Client: This site on a DUF1491 domain-containing protein from Hyphomicrobiales combines nonpolar side chains with acidic and basic ones. How does a minibinder complement such mixed chemistry?

The target is: MSSRLTSAIFVSALIRRVNGEGGFAAVVRHGSGEAGAIFICVPGGFGQGTTLFAQAPQSLFAGRDTPPSGGRLFEKVADGLSPDELDAKLQREARLDPDFWVVELELFGRSASDYFDIA

The starting binder is: SKLLVTIYKGGDVESVEVDESKYEDLVEIAKEYAEKSGRPKLVVLRRRNRIYLPVMEDGKVVLFIAIVKQ

Consultant: We can compare each binder mutant with the baseline, the best design so far. All structures, and all verdicts on binding, are computed rather than measured.

Client: Binder V13 rests against I15 and R16 on a target helix. What's V13A likely to do to binding?

Consultant: Likely diminish it greatly. No reliable bound structure emerges, perhaps because alanine is too short to reach that helix.

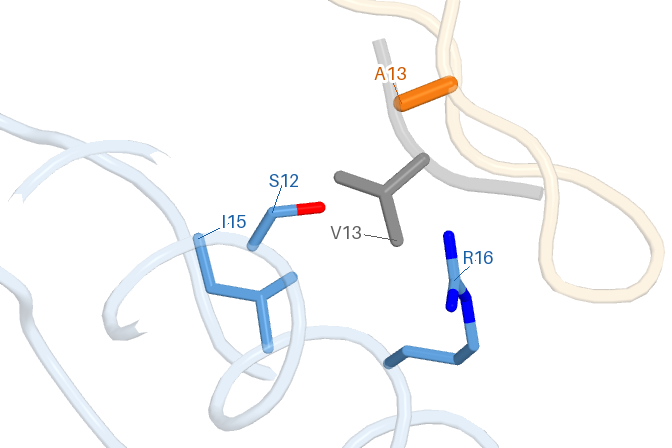
V13A, with the old side chain gray, the new one orange, and target S12, I15 and R16 blue. Here and below, any dashes link polar atoms that lie close in one sampled model; a bond that most other predictions lack is treated as absent in the text.

Client: Y33, in the binder's helix, makes no lasting target contact. Can Y33E be regarded as beneficial?

Consultant: Yes, it is predicted to be beneficial, and it joins the baseline. Glutamate makes no lasting contact either, so the contacts don't explain the gain.

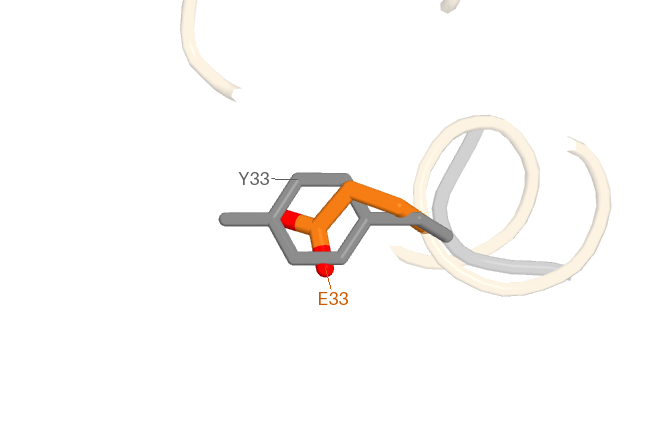
Y33E, with no target residue near enough to draw.

Client: Evaluate V13L, replacing the valine against target I15 and R16: better binder, worse or equivalent?

Consultant: Much worse, as modelled. Leucine keeps I15 but loses R16, and binder L4 and T6 lose some packing. Since smaller and larger replacements both fare badly, valine's size seems to matter.

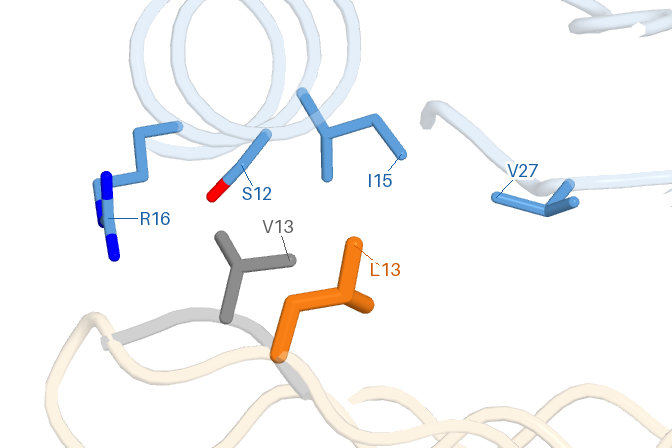
V13L beside target S12, I15, R16 and V27.

Client: Binder R50 touches target V28 and forms a salt bridge with E104. If R50K were made, would binding suffer?

Consultant: No, predicted binding actually improves, so R50K is carried forward. Lysine keeps the bridge and lies against E104 instead of V28, while binder Y52 gains contact with target F24. The slimmer cation may fit better.

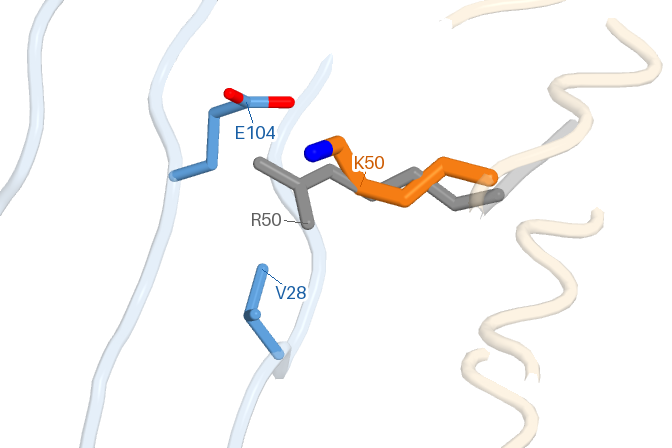
R50K with target V28 and E104.

Client: Y8, on the binder's first strand, lies against target R16 and N19. What's Y8L likely to do?

Consultant: Likely diminish binding. Leucine retains only N19, suggesting that the broad ring helps span both residues.

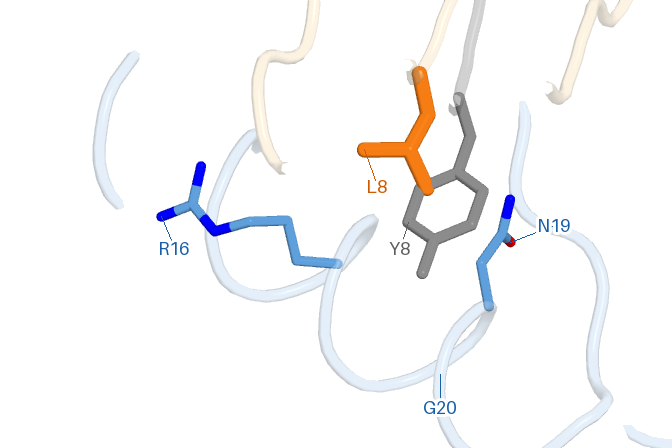
Y8L near target R16, N19 and G20.

Client: Binder T6 touches target I15 and A26 and hydrogen-bonds to the V27 backbone. Is T6I beneficial for engagement?

Consultant: No, it is predicted to be severely detrimental, with no convincing complex. Isoleucine adds bulk and lacks the hydroxyl, probably leaving that backbone without its partner.

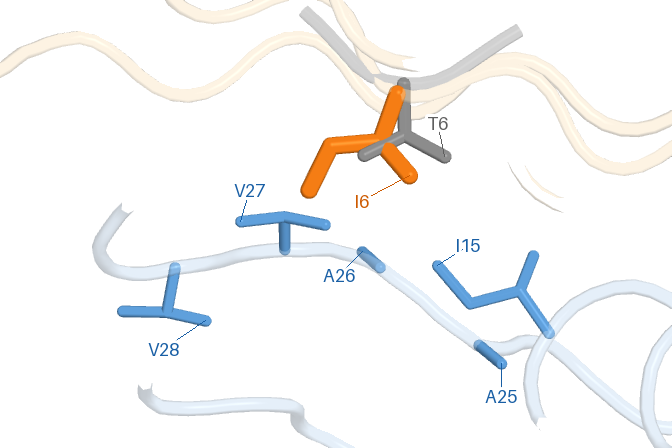
T6I laid onto the earlier design's pose, with target I15, A26 and V27.

Client: R47, on the binder's third strand, pairs with target E106. Evaluate R47H.

Consultant: A much worse binder, by prediction. Histidine makes no steady contact, and binder R48 and Y52 also lose interactions. It is probably too short and too weakly charged to sustain the salt bridge.

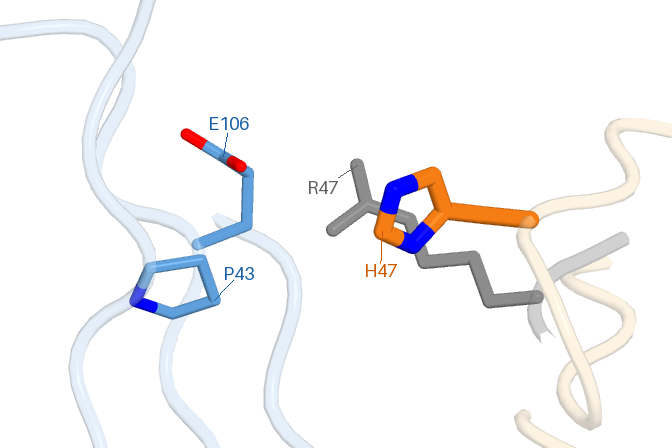
R47H with target P43 and E106.

Client: Return to binder T6, against target I15, A26 and the V27 backbone. Would binding suffer with T6L?

Consultant: Yes, modelled binding suffers badly, and the binder's placement is uncertain. Leucine and isoleucine branch differently yet fare alike, implicating the missing hydroxyl, the extra bulk or both.

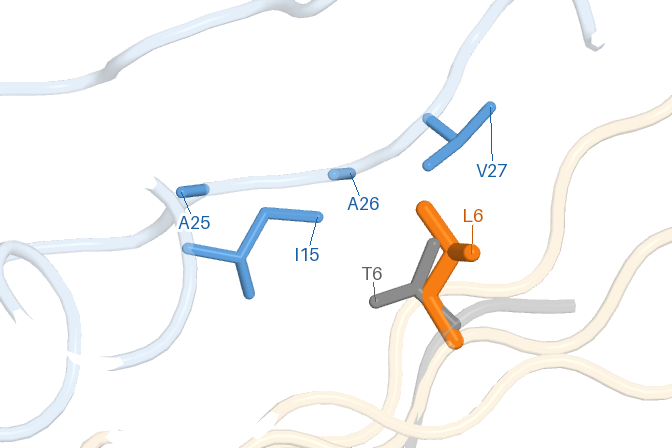
T6L overlaid on the earlier design's pose, with target I15, A25, A26 and V27.

Client: P40, in a binder loop, has no persistent target contact. What's P40Y likely to do to binding?

Consultant: Likely enhance it, and this mutant becomes the baseline. Tyrosine has no persistent contact either, and binder K50 loses its packing against target E104 while keeping the salt bridge. Nothing there accounts for the improvement.

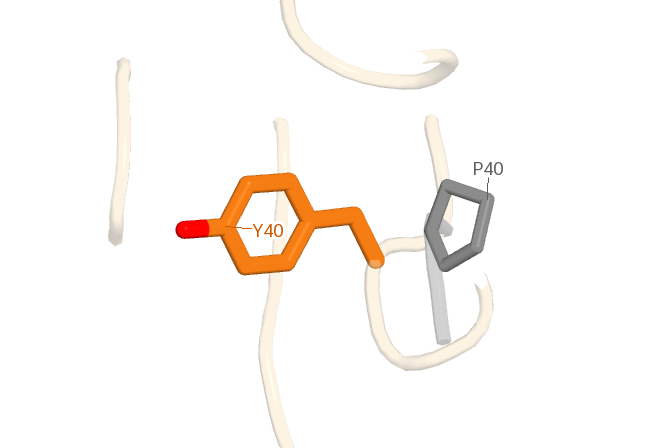
P40Y, with no target residue in drawing range.

Client: Binder L4 lies along target V27, V28, R29 and H30. Can L4F be considered beneficial?

Consultant: No, it is expected to be strongly detrimental. Phenylalanine keeps the others but loses V27, and a new hydrogen bond from binder S15 to target H30 doesn't compensate. The rigid ring may fit this surface poorly.

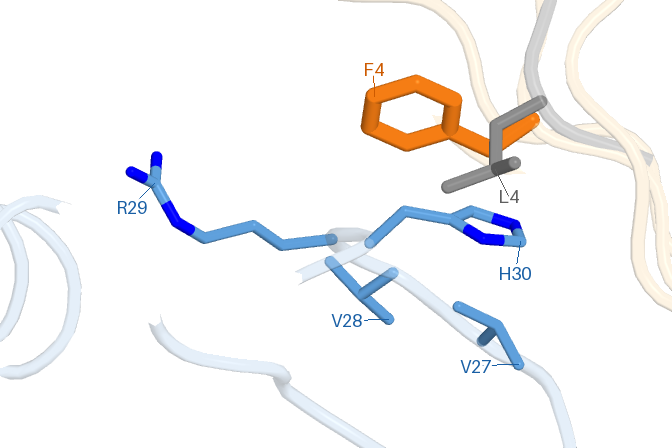
L4F against target V27, V28, R29 and H30.

Client: Binder loop residue G59 only grazes target G22. Evaluate G59H: better, worse or equivalent?

Consultant: About equivalent in the predictions, so the baseline stands. Histidine also just brushes G22, apparently too peripheral to matter much.

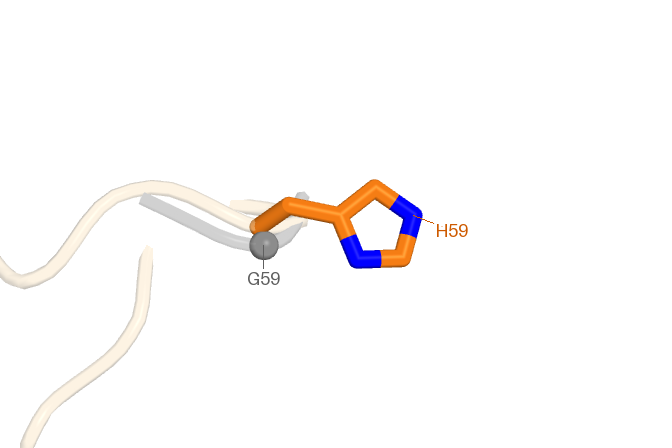
G59H, with no target residue close enough to show.

Client: Binder L45 leans on target F24. If L45Y were made, would binding suffer?

Consultant: No, it is expected to hold roughly steady, and leucine stays. Tyrosine still touches F24 while binder V61 loses that contact, so the ring may simply redistribute the packing.

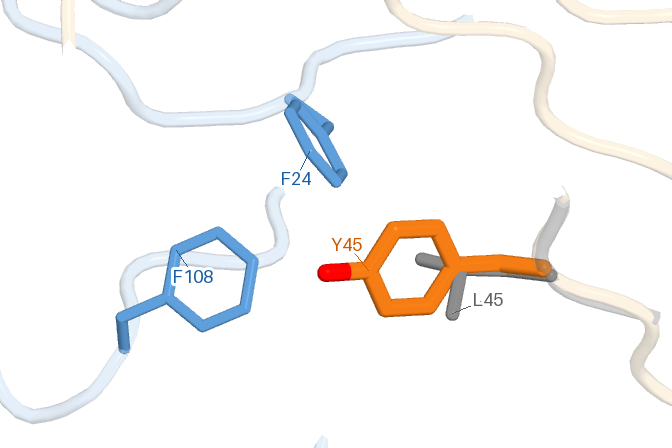
L45Y with target F24 and F108.

Client: A66, on the binder's fifth strand, scarcely reaches target A26. What's A66R likely to do?

Consultant: Likely diminish binding sharply. No dependable bound arrangement is found. There is probably too little room for a long, charged side chain.

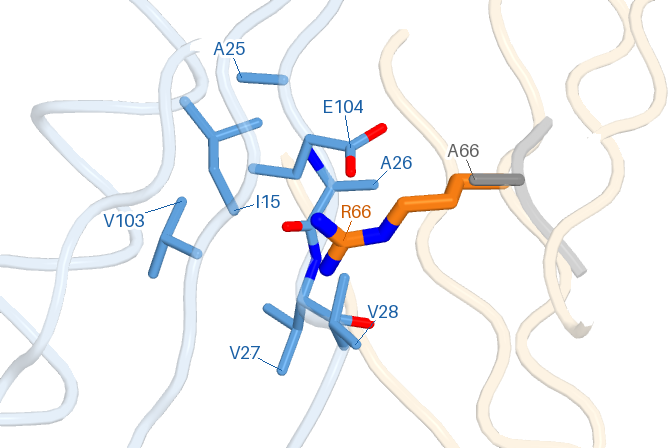
A66R placed on the earlier design's pose, with target residues including A26, V28 and E104.

Client: Binder R46 has no stable target partner. Can R46V be regarded as beneficial?

Consultant: No, it is predicted to be inconsequential and isn't kept. Valine has no partner either. Strand side chains alternate sides, so this one plausibly faces away.

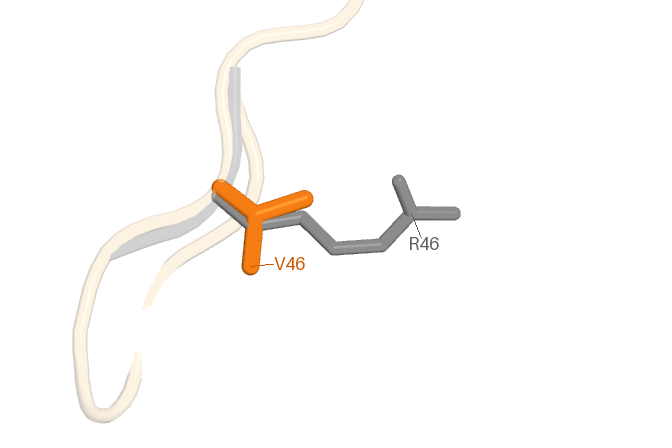
R46V, with no target residue near enough to appear.

Client: Binder Y52 covers target F24 and A26 and hydrogen-bonds to E104. How do you rate Y52L?

Consultant: A far worse binder, as computed, with no trustworthy placement on the target. Leucine lacks both ring and hydroxyl, and either loss could be responsible.

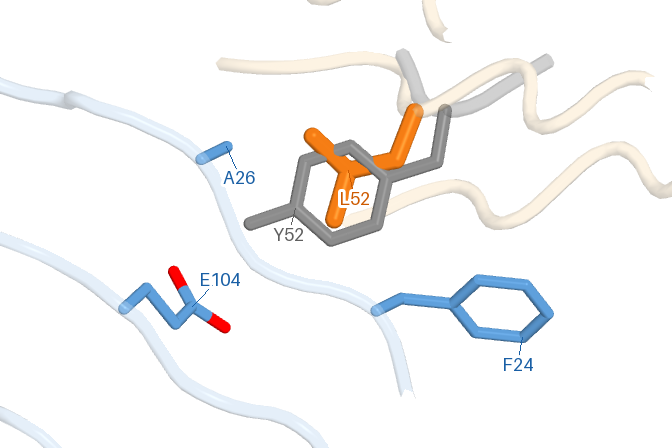
Y52L superimposed on the earlier design's pose, with target F24, A26 and E104.

Client: Back at binder Y8, which spans target R16 and N19, would binding suffer with Y8Q?

Consultant: Yes, predicted binding suffers. Glutamine touches R16 and hydrogen-bonds to N19, but binder L4 loses target H30 and binder T6 loses target A26, as with Y8L. Tyrosine may help seat the whole strand.

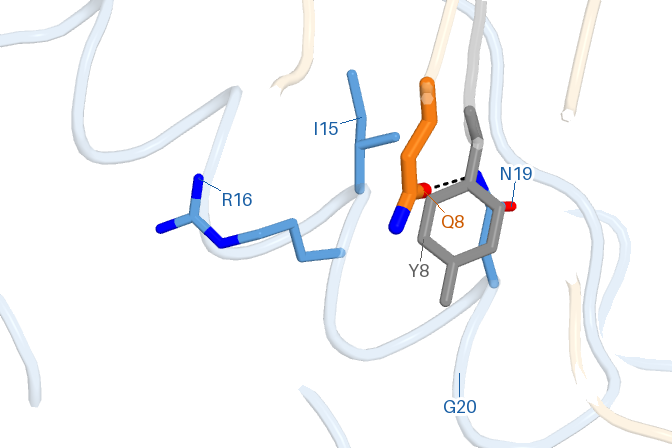
Y8Q near target I15, R16, N19 and G20.

Client: Binder loop residue R48 touches target P83, hydrogen-bonds to its backbone, and forms salt bridges with D84 and D87. What's R48Y likely to do?

Consultant: Likely diminish binding greatly. Tyrosine holds none of those contacts, and binder M56 and V61 lose target F24. This acidic patch appears to need a positive charge.

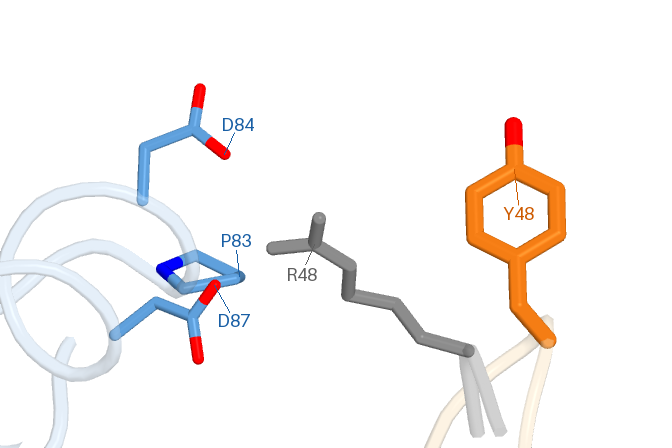
R48Y with target P83, D84 and D87.

Client: Which design comes out best overall?

Consultant: The one carrying Y33E, P40Y and R50K. It is predicted to bind far better than the start, with a confidently modelled interface.

Its sequence is: SKLLVTIYKGGDVESVEVDESKYEDLVEIAKEEAEKSGRYKLVVLRRRNKIYLPVMEDGKVVLFIAIVKQ

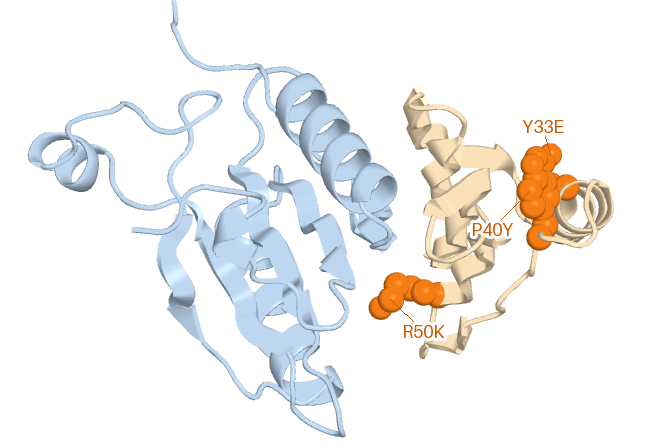
The final complex, with the target pale blue, the binder pale orange, and side chains that differ from the start as orange spheres.

Client: So what does this target want from a binder?

Consultant: The predictions favor closely fitted packing alongside complementary charges. On the binder's first two strands, that means leucine at 4 along target V27 to H30, threonine at 6 for the V27 backbone, and tyrosine at 8 and valine at 13 against the target helix.

Binder L45, Y52, P54, M56, V61 and F64 gather around target F24, with Y52 also hydrogen-bonding to target E104. The target's acids are best met by cations: binder R47 for E106, R48 for D84 and D87, and K50 for E104. Outside the contacts, binder E33 and Y40 are favored for unclear reasons, while positions 45, 46 and 59 tolerate the mutations tried.

The predictions argue against added bulk at 4, larger nonpolar residues at 6, resizing 13, arginine at 66, trading the ring at 8 or 52 for a smaller side chain, and removing the charge at 47 or 48.